# Side-chain swaps in an antibody Fv against sulfiredoxin

The target was sulfiredoxin from Schizosaccharomyces pombe.

Target sequence (residues named without a prefix): MTSIHTGSNNNIVELDMSELIRPIPPVLDMNKVNSMMETMTGKTPPASCGLTSEDLEAGELPPVDVLTFKKSGKPYYFAFGGCHRLRAHDEAGRKKVRCKLVNCSPNTLRLYLGASANKFLDSD

Starting Fv (heavy chain H: and light chain L:, each numbered sequentially): VH: QVQLVQSGAEVKKPGASVKVSCKASGYTFTRYLIHWVRQAPGQGLEWMGYIYAIILLTKYNEKFRGKATMTSDTSASTAYMELSSLRSDDTAVYYCARSRQFKLTMDYWGQGTTVTVSS VL: DIVMTQSPSTLSASVGDRVTITCKASQDIYSQLAWYQQKPGKAPKLLISDASRLQSGVPSRFSGSGSGTEFTLTISSLQPDDFATYFCQQLYGEPFTFGQGTKLEIK

Modelled complex:
Amino acid sequence: MTSIHTGSNNNIVELDMSELIRPIPPVLDMNKVNSMMETMTGKTPPASCGLTSEDLEAGELPPVDVLTFKKSGKPYYFAFGGCHRLRAHDEAGRKKVRCKLVNCSPNTLRLYLGASANKFLDSD
Amino acid sequence: QVQLVQSGAEVKKPGASVKVSCKASGYTFTRYLIHWVRQAPGQGLEWMGYIYAIILLTKYNEKFRGKATMTSDTSASTAYMELSSLRSDDTAVYYCARSRQFKLTMDYWGQGTTVTVSS
Amino acid sequence: DIVMTQSPSTLSASVGDRVTITCKASQDIYSQLAWYQQKPGKAPKLLISDASRLQSGVPSRFSGSGSGTEFTLTISSLQPDDFATYFCQQLYGEPFTFGQGTKLEIK
């Protein structure tokens, strides 16, 4: 019997990379990106790469936190974190990425986007 | 076959406005950022800002806030930049260029639009 | 603003020479640096992303290196087509500033 106590995975889905919106420029350590790509493709990263042991030991990368926001019945998927994982997926040509979905409010979007959010929030 | 085609050269008097267009083809317009870059005669490149059409997000270099207004028409796959209250030091070539949201390097550029402001 | 300083401003070289152009950032930008080539009357062309990743279709005689605050563009054996102006750009923080350019001229 599958345990409902896997609740940490209740809101994990696979999304198309093309559905994600990342409006914040990434700050990247390319050694981390390269190591994540090697993990995703089955290659072992070099011992000298300096990546965190959590990333190296995953076998498959942890899901990216994604804020969901519905506007006029359409869902929007905002990725404000996860820049290294998202770049690794993009560089690896992956079409799908594991995401942990969290609903967000208009005020949460304003917190992340500032005044720039208002045009999006006020449009149809 | 990604292509960005900009509107033609403009000659304007001080105080006028100009709106430069950048028509995209060969890719899904709303999925990429469109940047605007200025190059005054004999000078280097200046980043002016970008538009991310899918969420109507604009980011401006503060130097150009109030001077430049960036918009888009998703149905025409076209980005626009309007320059207001033109002065002679606004004379430049204005480029549009695209980037991915996950990688901000500008991989395809328009041919440039020369804007000349003279009295 | 992050200031990008290129050196030299002008470089004279001959076909077949190894050429190095340097770009220095006023703060740590990690590997968030691009190199562009621009010929007179033309739009810039992307050569290098992420300090060292060669863009598809760019000849392998071009290479980039560096991280942190100092970066180099190297052309291993200069060809006639390589005489142009070269710009670096940081992509770490807005505004995404360019270096002032390096004009590479035939000797």
């Amino acid at each position: 019997m599958t345990s409902i106590h896997t609740g940490s995975n209740n809101n994990i889905v696979e999304l198309d990379m093309s559905e994600l919106i990342r409006p914040i420029p990434p700050v990247l350590d390319m050694n981390k990106v390269n190591s994540m790509m090697e993990t995703m493709t089955g290659k072992t990263p070099p011992a000298s790469c300096g990546l965190t042991s959590e990333d190296l030991e995953a076998g498959e990368l942890p899901p990216v936190d994604v804020l969901t926001f519905k506007k006029s019945g359409k869902p929007y998927y905002f990725a404000f974190g996860g820049c290294h994982r998202l770049r690794a997926h993009d560089e690896a040509g992956r079409k799908k990425v594991r995401c942990k979905l969290v609903n967000c409010s208009p005020n949460t979007l304003r917190l992340y986007l500032g005044a720039s959010a208002n045009k999006f929030l006020d449009s149809d | 076959q990604v292509q960005l085609v900009q509107s033609g050269a403009e000659v304007k008097k001080p105080g006028a406005s100009v709106k430069v267009s950048c028509k995209a083809s060969g890719y899904t317009f709303t999925r990429y950022l469109i940047h605007w870059v200025r190059q005054a005669p004999g000078q280097g490149l200046e980043w002016m800002g970008y538009i991310y059409a899918i969420i109507l997000l604009t980011k401006y270099n503060e130097k150009f806030r109030g001077k430049a207004t960036m918009t888009s028409d998703t149905s025409a796959s076209t980005a626009y930049m309007e320059l207001s209250s033109l002065r002679s030091d606004d004379t430049a070539v204005y480029y549009c260029a695209r980037s991915r949201q996950f990688k901000l390097t500008m991989d395809y550029w328009g041919q440039g639009t020369t804007v000349t402001v003279s009295s | 603003d992050i200031v990008m300083t290129q050196s030299p401003s002008t470089l004279s070289a001959s076909v077949g020479d190894r050429v190095t152009i340097t770009c220095k950032a006023s703060q740590d930008i990690y590997s968030q640096l691009a190199w562009y080539q621009q010929k007179p009357g033309k739009a810039p062309k992307l050569l290098i992303s992420d300090a060292s990743r060669l863009q598809s279709g760019v000849p392998s005689r071009f290479s980039g290196s560096g991280s942190g605050t100092e970066f180099t563009l190297t052309i291993s054996s200069l060809q006639p087509d390589d005489f142009a102006t070269y710009f670096c750009q940081q992509l770490y923080g807005e505004p995404f500033t360019f270096g002032q350019g390096t004009k590479l001229e035939i000797k």

All structures and outcomes described here came from computational prediction, and none was measured.

## H:arginine 100 to serine and H:leucine 104 to methionine

The first mutant altered CDR-H3, where H:Arg100 formed a salt bridge with Asp90 and H:Leu104 rested against Pro25 and Pro26. The pair was predicted to be advantageous and became the current lead.

H:Met104 kept the proline contacts, while H:Ser100 made no lasting contact. H:Tyr52 gained a hydrogen bond to the Arg22 backbone as H:Gln101 lost its own, and H:Ile54 reached Tyr76. The salt bridge appeared dispensable, although neither swap could be credited alone.

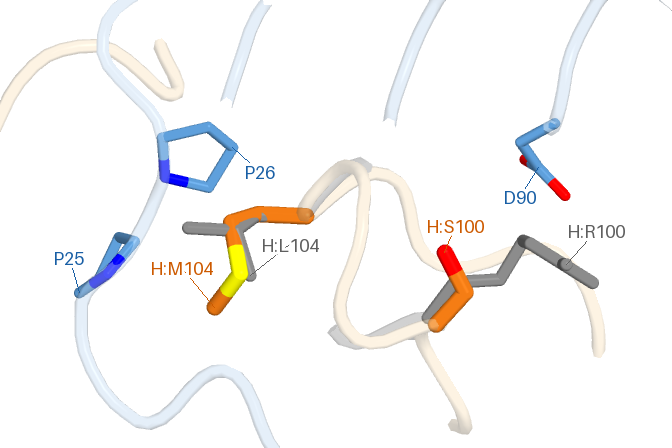
H:arginine 100 to serine and H:leucine 104 to methionine near Pro25, Pro26 and Asp90, with old side chains gray, new ones orange and target residues blue. Dashes in these pictures mark polar contacts in a single prediction; a bond that most other predictions lack is treated as absent in the text.

## H:leucine 33 to phenylalanine

In CDR-H1, H:Leu33 had no stable contact with the target. Phenylalanine was predicted to be advantageous here and was carried forward.

The ring lay against Pro23. H:Tyr50 also met Pro25, and H:Arg31 and H:Gln101 bonded to the backbones of Glu19 and Arg22, respectively, although some packing elsewhere was lost. Aromatic faces pair well with proline rings, and the larger side chain probably filled a space that leucine had left open.

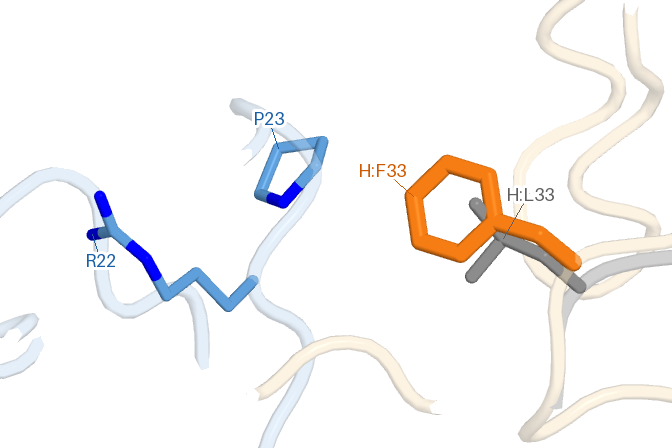
H:leucine 33 to phenylalanine beside Arg22 and Pro23.

## H:leucine 57 to valine, H:glutamine 101 to glutamate and H:phenylalanine 102 to methionine

Before these swaps, H:Leu57 touched Pro23, H:Gln101 hydrogen-bonded to the backbone of Leu20 and Arg22, and H:Phe102 sat against Met17, Leu86 and Asp90. The combination was predicted to be severely damaging, so the current lead stood.

No reliable model of the complex emerged. Glutamate lacks glutamine's side-chain hydrogen bond donor, methionine lacks a ring, and valine is shorter than leucine, so any of them could have contributed.

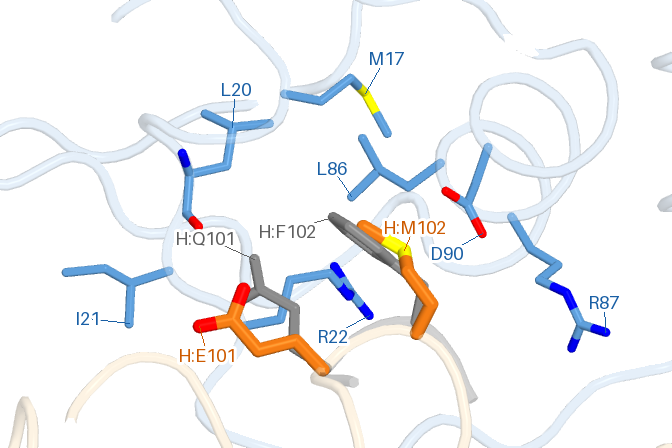
H:glutamine 101 to glutamate and H:phenylalanine 102 to methionine among Met17, Leu20, Arg22, Leu86 and Asp90.

## L:glutamine 32 to tyrosine and L:arginine 53 to glutamate

L:Gln32 of CDR-L1 bonded to the backbone of Pro26 and Leu28 and touched Val27. L:Arg53 of CDR-L2 lay against Met30, bonded to Asn34 and sat near the similarly charged Arg87. Replacing them was predicted to be highly damaging, and the mutant was dropped.

The Fv could not be placed with confidence. Tyrosine may have crowded the target loop, or the charge reversal may have cost more in contacts than it saved in repulsion.

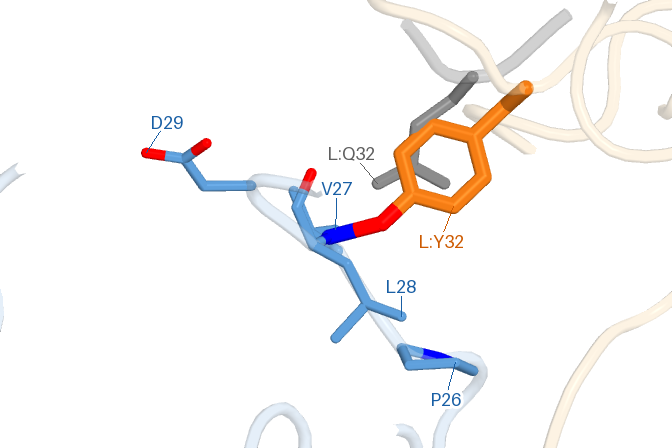
L:glutamine 32 to tyrosine alongside Pro26, Val27, Leu28 and Asp29.

## H:glutamine 101 to glutamate, H:phenylalanine 102 to leucine and L:serine 49 to glutamine

This mutant replaced the amide bonded to Leu20 and Arg22, the ring against Met17, Leu86 and Asp90, and a framework serine without a steady partner. It was predicted to be damaging and was not kept.

H:Glu101 held on to Arg22 but lost Leu20, H:Leu102 reached only Asp90, and L:Gln49 grazed Arg87. The missing backbone bond and reduced hydrophobic packing were both plausible causes.

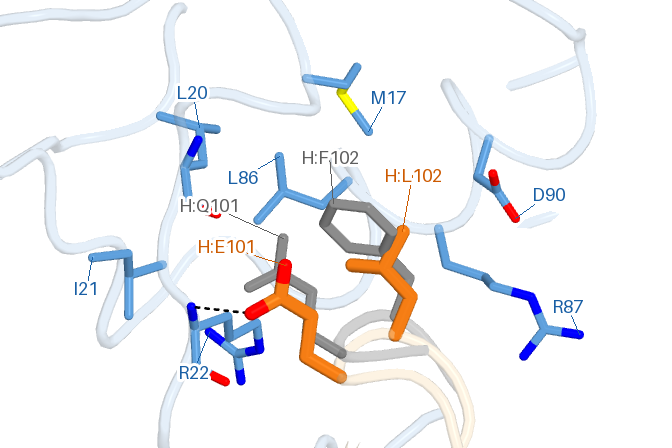
H:glutamine 101 to glutamate and H:phenylalanine 102 to leucine with Met17, Leu20, Arg22, Leu86 and Asp90.

## H:glutamine 101 to histidine

Here H:Gln101, the backbone partner of Leu20 and Arg22, was changed alone. Histidine was predicted to be damaging, and glutamine stayed.

The ring still leaned on Arg22, but the backbone hydrogen bonds disappeared, as did some packing by other residues along Pro25 to Val27. A flexible amide can donate and accept hydrogen bonds in a geometry that histidine probably could not match.

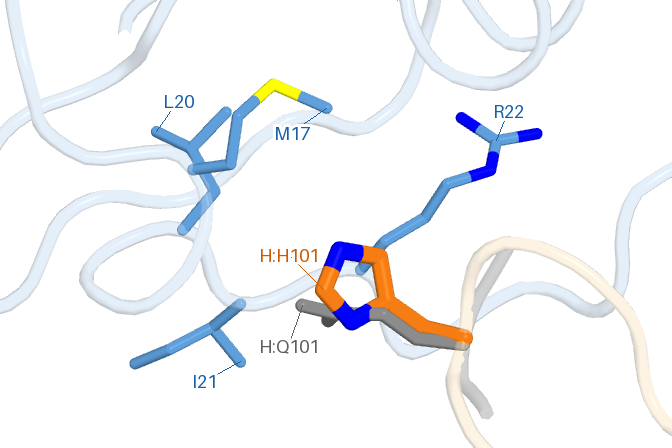
H:glutamine 101 to histidine near Met17, Leu20, Ile21 and Arg22.

## H:phenylalanine 33 to aspartate, H:lysine 103 to glutamine and L:serine 49 to aspartate

In the current lead, H:Phe33 covered Pro23, H:Lys103 pressed against Arg87 despite their shared positive charge, and L:Ser49 had no stable contact. Together the swaps were predicted to be strongly damaging, and none was retained.

The modelled arrangement was too uncertain to interpret. Putting a carboxylate against nonpolar Pro23 was a likely liability, but its effect was not isolated.

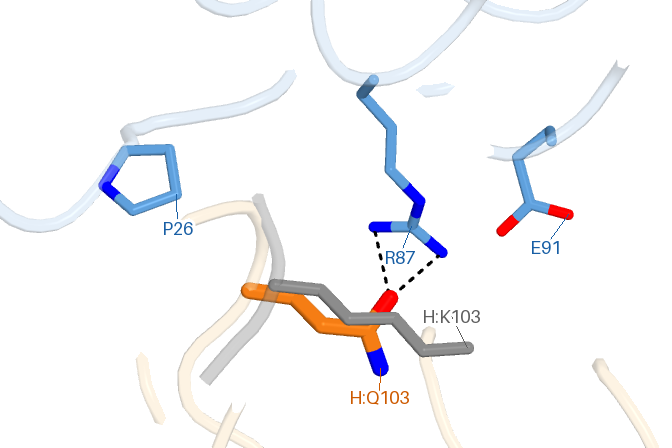
H:lysine 103 to glutamine with Pro26, Arg87 and Glu91.

## H:lysine 103 to threonine, L:tyrosine 30 to isoleucine and L:glutamine 32 to asparagine

H:Lys103 still adjoined Arg87, L:Tyr30 only brushed Leu28, and L:Gln32 bonded to the Pro26 and Leu28 backbone. Predicted to be advantageous, this mutant became the current lead.

H:Thr103 made only marginal contact with Pro26 and Arg87, and L:Ile30 settled against Asp29. L:Asn32 gave up Pro26 and Val27 but packed against Leu28 and kept that backbone bond. Relief of charge repulsion, a closer CDR-L1 fit, or both may have accounted for the gain.

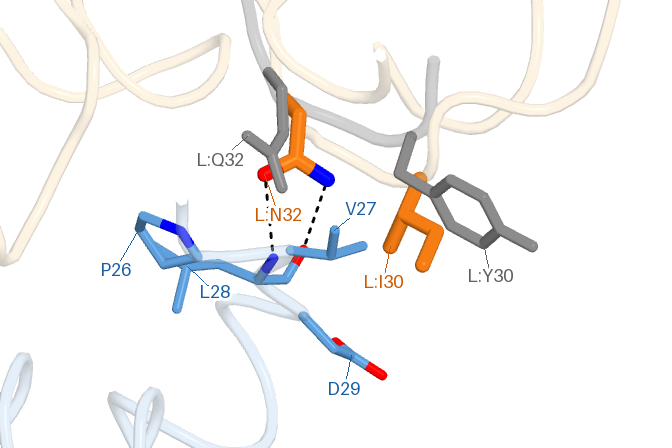
L:tyrosine 30 to isoleucine and L:glutamine 32 to asparagine along Pro26 to Asp29.

## H:tyrosine 50 to phenylalanine

This swap removed the hydroxyl from a CDR-H2 ring resting on Pro25. It was predicted to be tolerated, with essentially no change, and the current lead kept tyrosine.

H:Phe50 made the same contact, suggesting that the ring did the work.

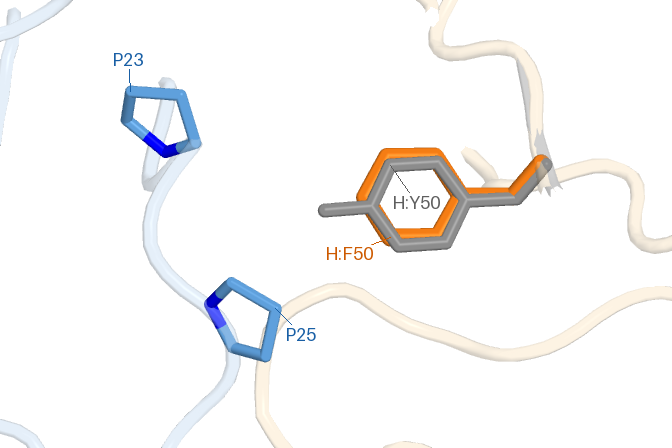
H:tyrosine 50 to phenylalanine beside Pro23 and Pro25.

## L:phenylalanine 96 to proline

L:Phe96 also met Pro25, from CDR-L3. Proline in its place was predicted to be damaging and was discarded.

L:Pro96 had no persistent contact, L:Ile30 left Asp29, and a salt bridge between L:Arg53 and Glu91 was lost. New heavy-chain contacts with Leu113 and Ser116 did not compensate. The phenyl ring probably helped seat the light chain as well as covering Pro25.

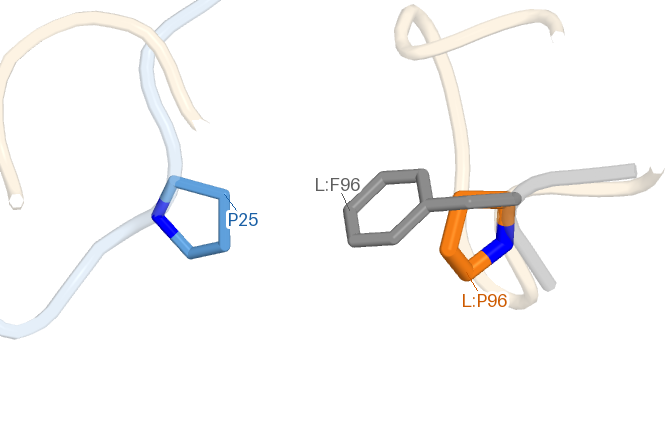
L:phenylalanine 96 to proline next to Pro25.

## H:phenylalanine 102 to leucine and L:asparagine 32 to tryptophan

H:Phe102 now touched Met17, Leu86, Arg87 and Asp90, while L:Asn32 engaged Leu28. The double swap was predicted to be severely damaging, leaving the current lead in place.

No dependable structure was obtained. The result agreed with earlier mutants that removed the H:Phe102 ring or put an aromatic residue at L:32, although those changes always came with others.

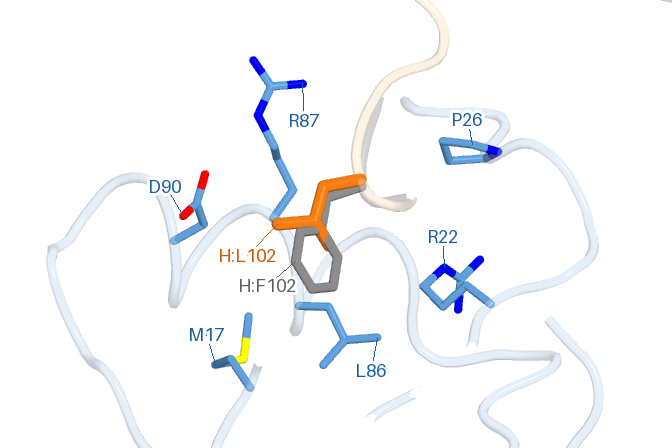
H:phenylalanine 102 to leucine among Met17, Leu86, Arg87 and Asp90.

## H:phenylalanine 33 to leucine, H:isoleucine 54 to arginine and L:asparagine 32 to glutamine

H:Phe33, on Pro23, and L:Asn32, on Leu28, reverted to their starting identities, while H:Ile54, on Ile21, became charged. This set was predicted to be highly damaging and was set aside.

H:Leu33 lost Pro23, and H:Tyr50 and H:Tyr52 lost their proline contacts too. Yet H:Arg54 kept Ile21 and bonded to the Ser18 and Leu20 backbone, and L:Gln32 regained Pro26 and Val27. The added hydrogen bonds apparently could not offset lost aromatic packing, though the contacts did not fully explain so large a drop.

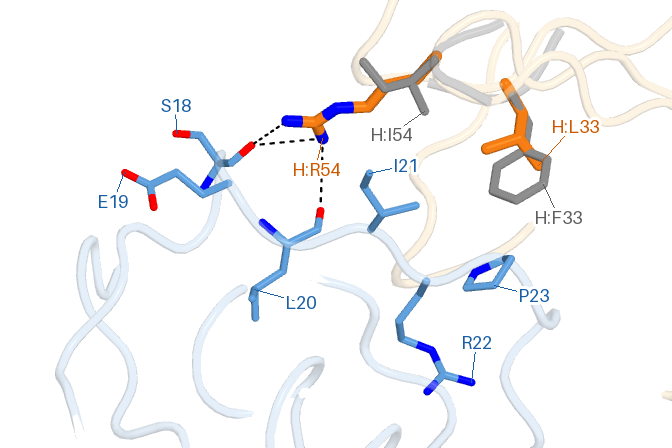
H:phenylalanine 33 to leucine and H:isoleucine 54 to arginine along Ser18 to Pro23.

## L:serine 31 to aspartate

L:Ser31 hydrogen-bonded to the Met30 backbone. Aspartate was predicted to be tolerated but neutral, so serine remained.

L:Asp31 preserved the bond and added packing against Met30, but lay close to Asp29. Repulsion between the acids may have cancelled the contacts gained here and elsewhere.

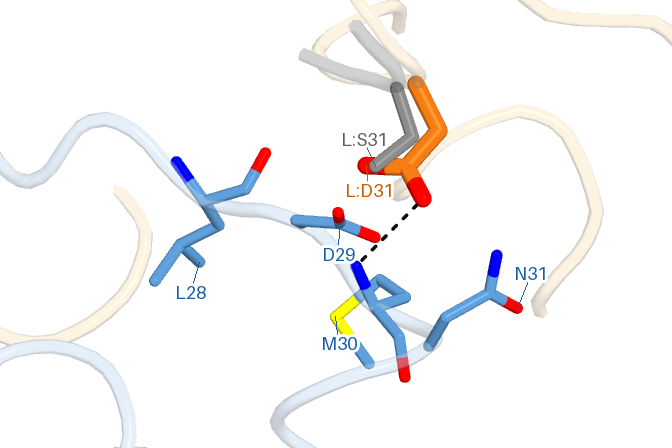
L:serine 31 to aspartate near Leu28, Asp29, Met30 and Asn31.

## H:tyrosine 52 to phenylalanine and L:proline 95 to asparagine

H:Tyr52 lay across Ile21 and Pro23, whereas L:Pro95 had no steady target partner. These swaps were predicted to be tolerated, making little difference, and were not adopted.

H:Phe52 packed as tyrosine had, and L:Asn95 found no partner. The hydroxyl seemed unnecessary, and loss of the salt bridge from L:Arg53 to Glu91 brought no evident net cost.

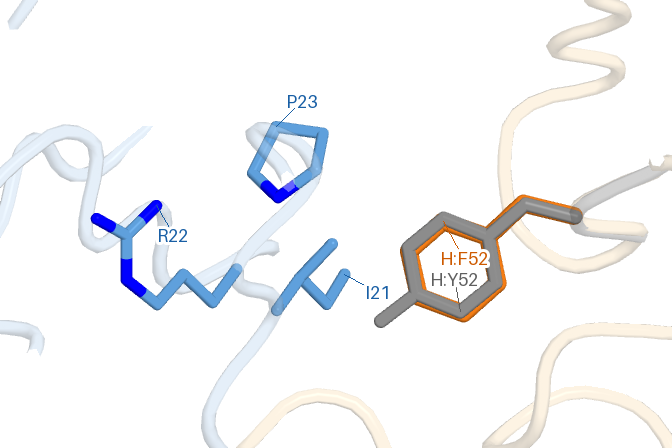
H:tyrosine 52 to phenylalanine with Ile21, Arg22 and Pro23.

## The final design and the target's preferences

The best design carried H:Phe33, H:Ser100, H:Thr103, H:Met104, L:Ile30 and L:Asn32. It was predicted to be far better than the start, with a confidently modelled interface.

Final Fv: VH: QVQLVQSGAEVKKPGASVKVSCKASGYTFTRYFIHWVRQAPGQGLEWMGYIYAIILLTKYNEKFRGKATMTSDTSASTAYMELSSLRSDDTAVYYCARSSQFTMTMDYWGQGTTVTVSS VL: DIVMTQSPSTLSASVGDRVTITCKASQDIISNLAWYQQKPGKAPKLLISDASRLQSGVPSRFSGSGSGTEFTLTISSLQPDDFATYFCQQLYGEPFTFGQGTKLEIK

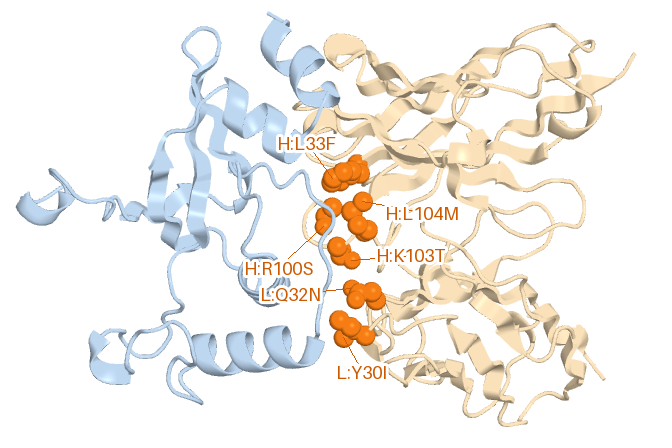
The final complex, with the target pale blue, the binder pale orange and side chains that differ from the start as orange spheres.

The predictions favored aromatic rings around the target's loop prolines: H:Phe33 and H:Tyr52 on Pro23, and H:Tyr50 and L:Phe96 on Pro25, with the tyrosine hydroxyls optional. They also favored amides facing exposed backbone, namely H:Gln101 at Leu20 and Arg22 and, less certainly, L:Asn32 at Leu28. Combined swaps suggested keeping H:Phe102 against Met17 and Leu86. H:Ile55, against Ile21, Pro23, Phe78 and Phe120, and L:Asp50, paired with Arg87, also supported the modelled interface but were never varied.

The clearest changes to avoid were proline at L:96 and histidine at H:101. On the evidence of combined swaps only, the predictions also disfavored acids at H:33 or H:101, bulky rings at L:32, and trading aromatic cover of the prolines for extra hydrogen bonds.